# Nanobody design against peptide-methionine (R)-S-oxide reductase

Target sequence: MTSKLPNEEWKKRLPPDVFQITREKGTEKPFTGKYDKHFENGQYRCVCCDALLFNSEDKFDSGCGWPAFSRVGESDTNVDLHPDTSLGMNRVEVTCKSCAAHLGHVFEDGPSPTNLRYCINSAALNFQPKNSSA

Starting nanobody, numbered sequentially along the chain: EVQLQASGGGLVQAGGSLRLSCAASGSDVEIGAMAWYRQSPGKERELVAKSTKGGTKYADSVKGRFTISNDAAKNTVDLQMNSLKPEDTAVYYCNAFVVLRLGGDYIPFTVWGQGTQVTVSS

Co-folded model of the target and the binder:
């Protein structure tokens, strides 16, 4: 997929719920995403552009209703972080660096040593299993 | 807006007990998780105990001595601290992960309370 497409092209390419989340900054209902309780070995890649975002090794069970990661994948900068003061709240939005897809937010209530919790919509991710499992 | 009010800190002798309480105010929000953190001078803030729908978690240094309990109907979380040691001296902060629902969307965010001092004398 081309990483810098106009939203009308993404609308044609993506299912409506994926488009609403990744291109219109939506958030999936908690506890419903396919990767919320998914802990198989592999990589979590951007659903829009297939960039590597997170590794299974950094995934943990937060109990909060969305896939949670303690750090970004192998390259330090596959995501961009944006201050988000919308709705009078102080949050930090996480986007795919390659295609700007909205992924979710990062919080400072995660596990040691990073203390970070990347709270990511399942709908923004595709899982790529390592070659030994599906 | 969601605000957290922590109470119950103070001075206690080693071996004693304290109960911290944290109440979340703000209608029409769902609390996804509540937790207690602490910070001693010169150290990084650390998780003490966390309560989620998936269960509870504790720092190794407090297991068996501290108990977290929550009342989802009242949006409160308490930390019962028993067998206190001077090493437990710190400012204790409560934290909540909150989900606000607006129409068909979900807005997750975190809230931190003001700290409450716990001092354990030898």
């Amino acid at each position: 997929m081309t990483s810098k497409l106009p939203n009308e092209e993404w609308k044609k390419r993506l299912p409506p719920d994926v488009f609403q989340i990744t291109r219109e900054k939506g958030t999936e209902k908690p506890f419903t995403g396919k990767y919320d309780k998914h802990f198989e070995n592999g990589q979590y890649r951007c659903v829009c552009c297939d960039a590597l975002l997170f590794n299974s090794e950094d995934k943990f069970d937060s109990g909060c209703g969305w896939p949670a990661f303690s750090r970004v994948g192998e390259s330090d900068t596959n995501v961009d972080l944006h201050p988000d003061t919308s709705l009078g709240m102080n949050r930090v939005e996480v986007t795919c660096k390659s295609c700007a897809a909205h992924l979710g937010h990062v919080f400072e209530d995660g596990p040691s040593p990073t203390n970070l919790r990347y709270c990511i919509n399942s709908a923004a991710l595709n899982f790529q299993p390592k070659n030994s499992s599906a | 807006e969601v605000q957290l009010q922590a109470s119950g800190g103070g001075l206690v002798q080693a071996g004693g007990s304290l109960r911290l309480s944290c109440a979340a105010s703000g209608s029409d929000v769902e609390i996804g998780a509540m937790a207690w953190y602490r910070q001693s001078p010169g150290k990084e803030r650390e998780l003490v105990a966390k309560s989620t729908k998936g269960g509870t978690k504790y720092a190794d240094s407090v297991k068996g001595r501290f108990t977290i309990s929550n009342d989802a109907a009242k949006n409160t979380v308490d930390l019962q601290m028993n067998s206190l040691k001077p090493e437990d001296t710190a400012v204790y902060y409560c934290n909540a992960f909150v989900v606000l629902r607006l129409g068909g969307d979900y807005i997750p965010f975190t809230v931190w309370g003001q700290g409450t001092q716990v001092t354990v004398s030898s």

All structures and binding effects here are computed, not measured, and may be mistaken.

## 1. K53H + T110A

Problem: Would K53H + T110A strengthen the nanobody's grip on the target?

Solution: No, the predicted grip weakens. In CDR2, Lys53 rests against target Phe31, whereas histidine only grazes it and Gly63. In CDR3, Ala110 keeps threonine's contact with target Phe107, but binder Asp105 loses a hydrogen bond to the target's Thr27 backbone. The starting sequence remains the working design.

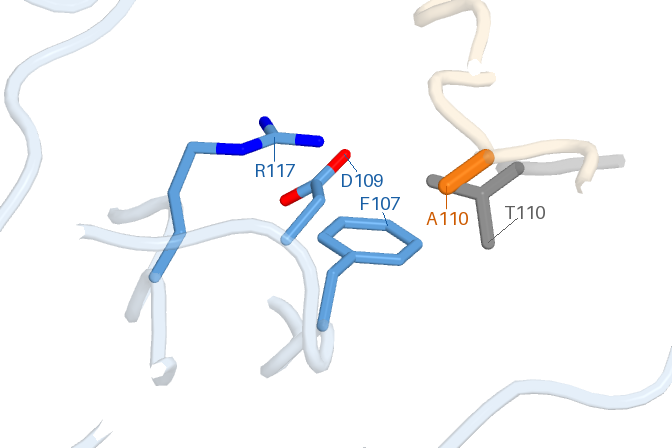
T110A near target Phe107 and Asp109, with the old side chain gray, the new one orange and target residues blue. Only one of the repeated predictions is pictured each time, with dashes for its possible hydrogen bonds; the text counts only contacts that most of the models share.

## 2. Y106W + P108V

Problem: True or false: Y106W + P108V would outperform the working design.

Solution: False, it is predicted to underperform badly. In CDR3, Tyr106 lies against target Thr27, Lys29 and Pro30, while Pro108 touches Thr27 and Trp66 and hydrogen-bonds through its backbone to Arg91. The mutant has no reliable placement, perhaps because losing proline loosens the loop.

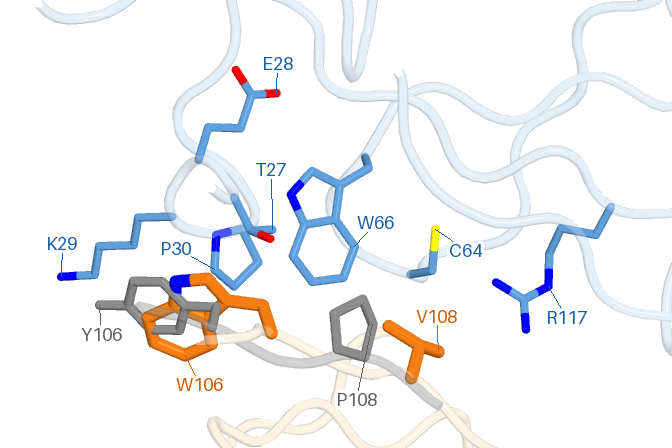
Y106W + P108V beside target Thr27, Lys29, Pro30 and Trp66.

## 3. F109M + T110R

Problem: Claim: F109M + T110R and the working design bind about equally. True or false?

Solution: False; the mutant is predicted to bind far worse. Binder Phe109 normally contacts target Met89 and Arg91, and Thr110 meets Phe107. Trading a flat ring and a compact side chain for flexible ones may spoil this fit, though the model cannot settle on a bound arrangement.

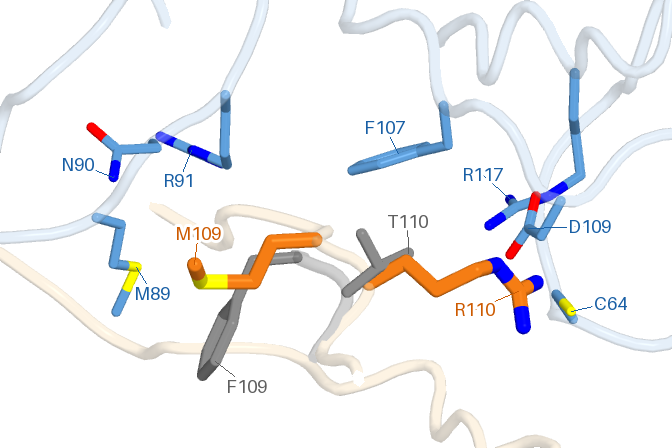
F109M + T110R overlaid on the working design's pose, near target Met89, Arg91 and Phe107.

## 4. L102N + T110E

Problem: Does L102N + T110E leave affinity intact?

Solution: No, predicted affinity drops. CDR3's Leu102 makes a hydrophobic contact with target Leu87, which polar asparagine hardly reaches. Glu110 keeps the contact with target Phe107 and hydrogen-bonds to the Glu108 backbone, but brings negative charge close to Asp109. Binder Tyr37 and Lys57 also lose hydrogen bonds, while Lys50 gains one.

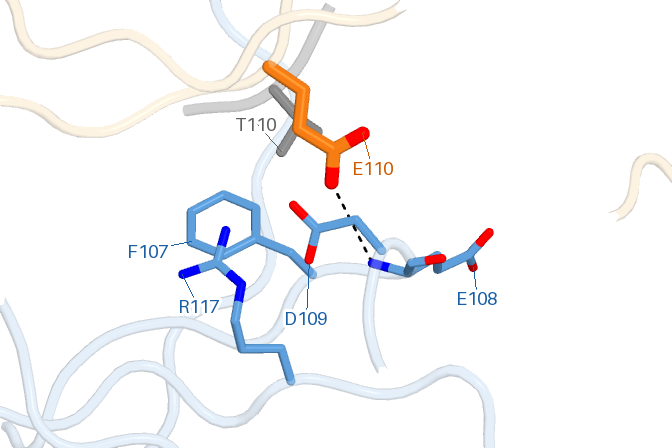
T110E beside target Phe107, Glu108 and Asp109.

## 5. K50E + Y106S

Problem: Would K50E + Y106S tighten the hold on the target?

Solution: No, the modelled hold is much weaker. CDR2's Lys50 sits near the like-charged target Arg117, so glutamate looks attractive. Serine, however, removes the ring lying on target Lys29 and Pro30, which may outweigh any benefit. No trustworthy complex emerges to check this.

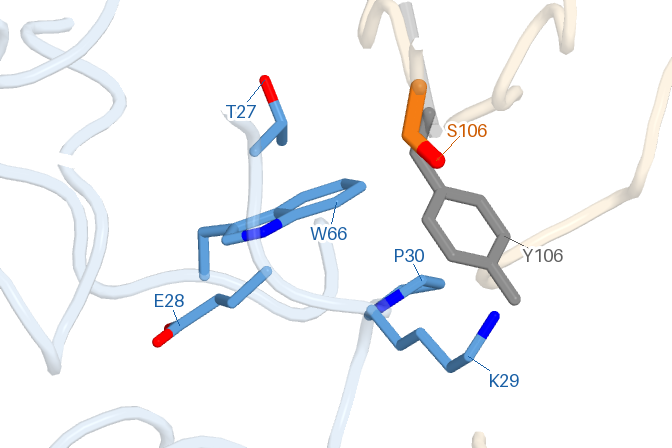
Y106S near target Thr27, Lys29 and Pro30.

## 6. T52S + F97Y

Problem: True or false: T52S + F97Y would bind better than the working design.

Solution: False, it is expected to bind far worse. CDR2's Thr52 touches target Gly63, and CDR3's Phe97 nestles among target Cys64, Trp66, Phe107 and Arg117. Removing a methyl and adding a hydroxyl seem mild changes, yet the mutant's position becomes uncertain.

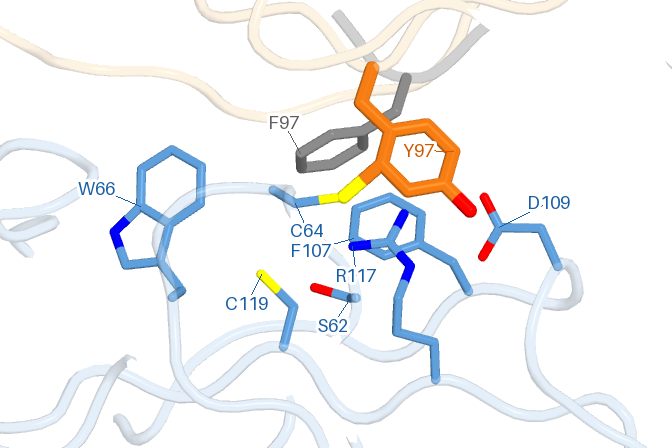
F97Y among target Cys64, Trp66, Phe107 and Arg117.

## 7. Y106N + P108W

Problem: Claim: Y106N + P108W binds about as well as the working design. True or false?

Solution: False; computed binding is much poorer, with no dependable binding mode. Asparagine probably cannot cover target Lys29 and Pro30 as tyrosine does, and tryptophan may be unable to supply proline's rigid bend beside target Trp66.

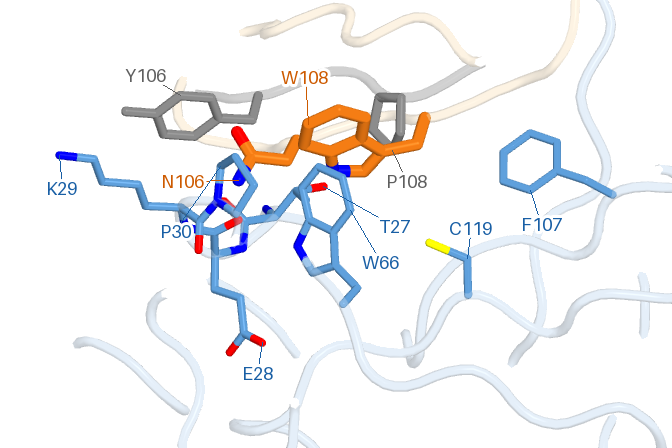
Y106N + P108W superimposed on the working design's pose, near target Lys29, Pro30 and Trp66.

## 8. F97Y + L102H

Problem: Does affinity survive F97Y + L102H unchanged?

Solution: No, predicted affinity falls sharply, and the docking is unresolved. Histidine replaces the leucine that meets target Leu87, and tyrosine again enters the site by target Cys64 and Trp66. Both Tyr97 mutants fare badly, suggesting a poor fit for the extended ring, although neither tests it alone.

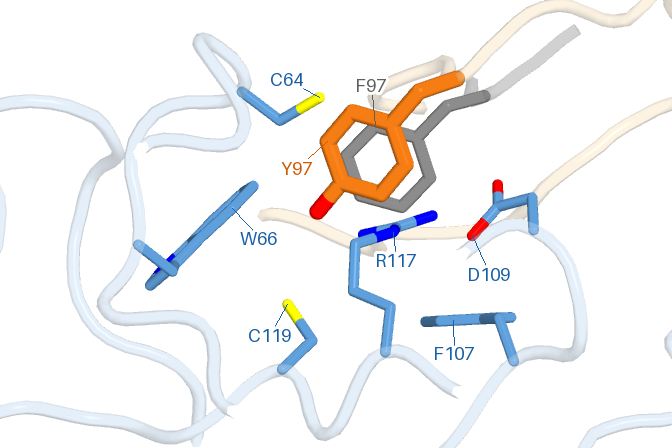
F97Y near target Cys64, Trp66 and Arg117.

## 9. G54D + F97Q

Problem: Would G54D + F97Q strengthen the nanobody's grip?

Solution: Yes, it strengthens predicted binding. In CDR2, Gly54 has no lasting contact, but aspartate forms a salt bridge with target Lys37, despite the nearby acidic Asp61. Gln97 gives up target Trp66 and Phe107, keeps Cys64 and Arg117, and hydrogen-bonds to the Asp109 backbone.

Binder Tyr106 and Pro108 also reach target Trp66 and Cys119, respectively, while two hydrogen bonds to Thr27 disappear. The new polar pairings plausibly explain the gain, and both changes enter the working design.

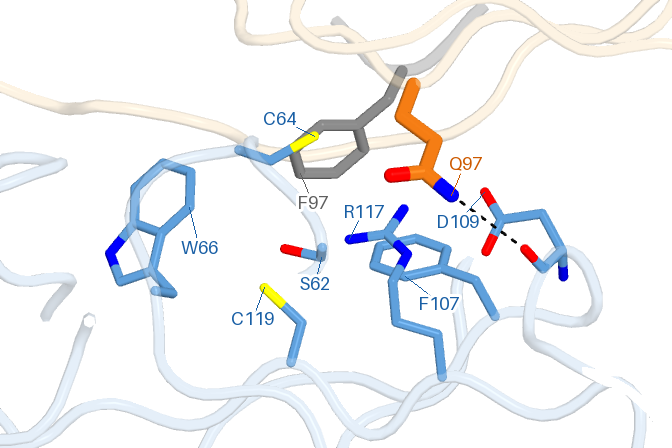
F97Q among target Cys64, Asp109 and Arg117.

## 10. G32K + Q97K

Problem: True or false: G32K + Q97K would outperform the updated working design.

Solution: False, it is predicted to fall far short, with no convincing fit. CDR1's Gly32 only brushes target Gly63 and Cys64, which offer lysine no countercharge. Lys97 could be drawn to target Asp109, but may be repelled by Arg117.

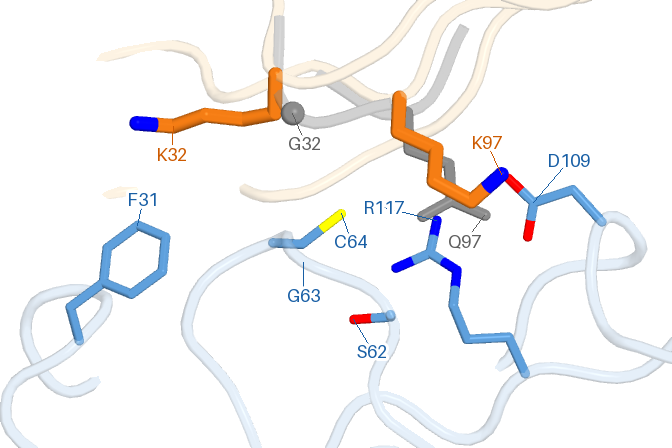
G32K + Q97K near target Gly63, Cys64, Asp109 and Arg117.

## 11. P108L + F109I

Problem: Claim: P108L + F109I and the working design bind about equally. True or false?

Solution: False; the mutant's modelled binding is far worse and its orientation unclear. Binder Pro108 sits against target Trp66 and Cys119, and Phe109 against Met89 and Arg91. Both replacements are hydrophobic, so shape or loop stiffness probably matters here too.

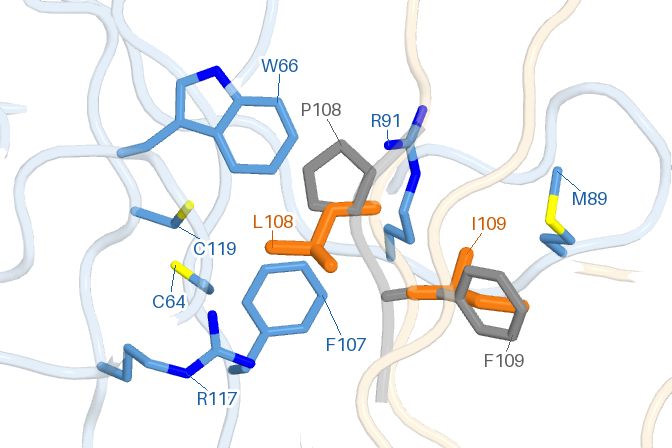
P108L + F109I beside target Trp66, Met89, Arg91 and Cys119.

## 12. G32P + P108R

Problem: Does G32P + P108R preserve affinity?

Solution: No, expected affinity drops steeply. Proline restricts the CDR1 backbone near target Gly63 and Cys64, while arginine puts a long, charged side chain where proline meets target Trp66 and Cys119. Either could be disruptive, and the modelled complex is too uncertain to say which.

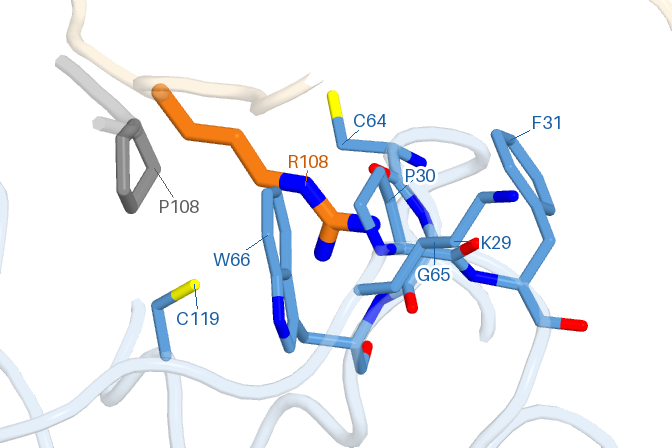
P108R laid over the working design's pose, near target Trp66 and Cys119.

## 13. Q97D + Y106I

Problem: Would Q97D + Y106I improve the grip on the target?

Solution: No, the predicted grip is far weaker, with no credible docking. Aspartate is shorter than glutamine and, though it could pair with target Arg117, may repel Asp109. Isoleucine removes the flat surface that Tyr106 presents to target Lys29, Pro30 and Trp66.

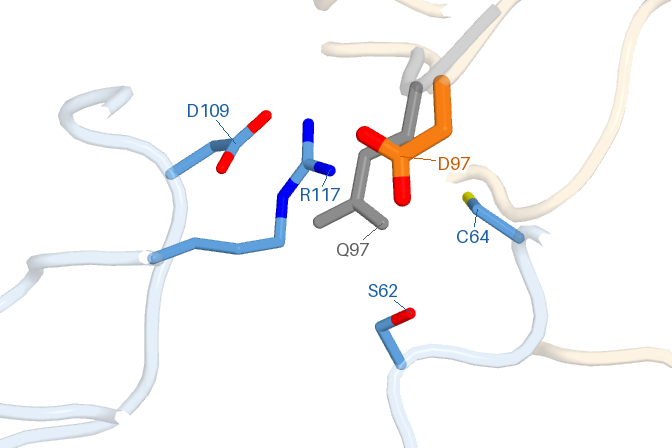
Q97D placed on the working design's pose, near target Asp109 and Arg117.

## 14. Y106F + T110E

Problem: True or false: Y106F + T110E would beat the working design.

Solution: False, it is predicted to underperform. Phe106 keeps tyrosine's contacts with target Lys29, Pro30 and Trp66. Glu110 exchanges threonine's hydrogen bond to target Asp109 for one to the Glu108 backbone, again placing two acids close together. That repulsion is a plausible cost, even though binder Asn95 gains a hydrogen bond to target Asp109.

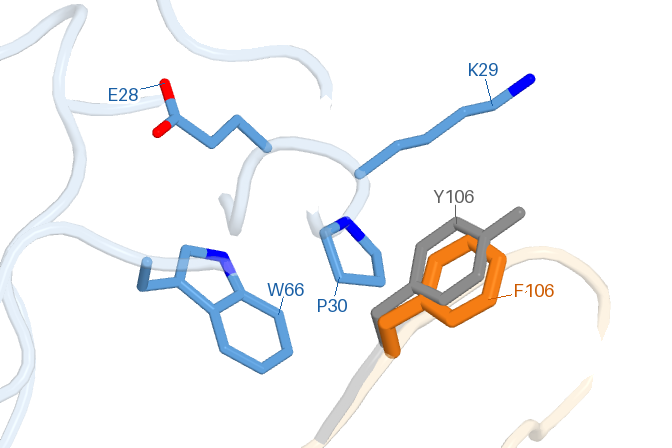
Y106F against target Lys29, Pro30 and Trp66.

## 15. A33V + K53R

Problem: Claim: A33V + K53R is about level with the working design in binding. True or false?

Solution: False; the mutant is predicted to bind better. CDR1's Ala33 scarcely reaches target Ser62 and Cys64, whereas the larger valine settles against Gly63 and Cys64, probably filling a gap. Arg53 keeps lysine's contact with target Phe31.

Binder Gln97 leaves target Cys64 but hydrogen-bonds to Arg117, and the Tyr106 backbone regains its bond to target Thr27, while framework Tyr37 and Arg45 lose contacts. Both changes are carried forward.

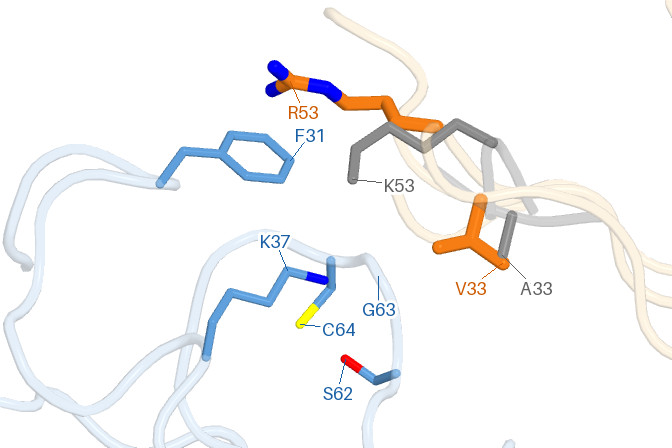
A33V + K53R beside target Phe31, Gly63 and Cys64.

## 16. G32L + L100Y

Problem: Does G32L + L100Y leave affinity where it is?

Solution: No, predicted affinity actually increases. Gly32 only skims target Gly63, but leucine reaches Phe31, Cys64 and Trp66. In CDR3, tyrosine lies against target Met89, which Leu100 hardly touches. Both changes appear to bury more nonpolar surface, and both are kept.

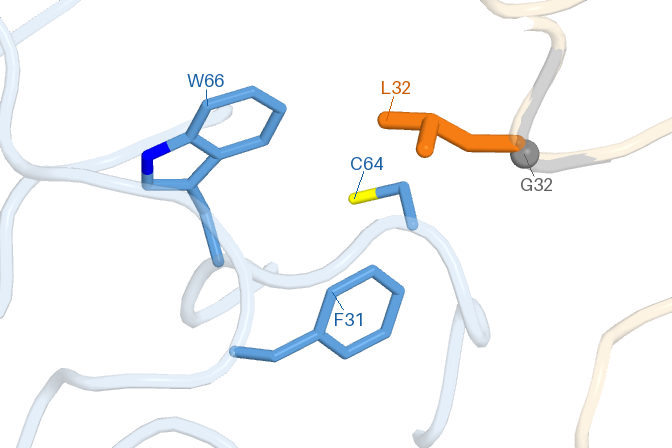
G32L against target Phe31, Cys64 and Trp66.

## What the predictions favor

The best design combines G32L + A33V + K53R + G54D + F97Q + L100Y. It is predicted to bind far better than the starting nanobody, with a confidently modelled interface.

Final sequence: EVQLQASGGGLVQAGGSLRLSCAASGSDVEILVMAWYRQSPGKERELVAKSTRDGTKYADSVKGRFTISNDAAKNTVDLQMNSLKPEDTAVYYCNAQVVYRLGGDYIPFTVWGQGTQVTVSS

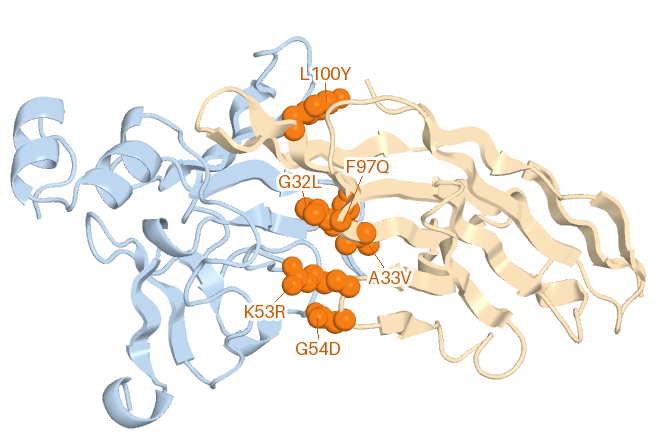
The final complex, with the target pale blue, the binder pale orange and side chains that differ from the start as orange spheres.

Because changes come in pairs, individual preferences are inferred. The predictions favor aliphatic side chains at binder positions 32 and 33, against the target's Phe31, Cys64 and Trp66 patch. They also favor arginine or lysine at 53 along target Phe31, aspartate at 54 facing Lys37, and neutral, polar glutamine at 97 between Asp109 and Arg117.

The rest of CDR3 supplies a broad packing surface: Tyr100 and Phe109 on target Met89, Tyr106 on Lys29 and Pro30, rigid Pro108 on Trp66, and small, neutral Thr110 by Phe107 and Asp109.

The models argue against replacing binder Pro108, Phe109 or Thr110, dropping the ring at 106, or making 102 polar. Lysine or proline at 32, and tyrosine, lysine or aspartate at 97, likewise appear only in mutants with much weaker predicted binding.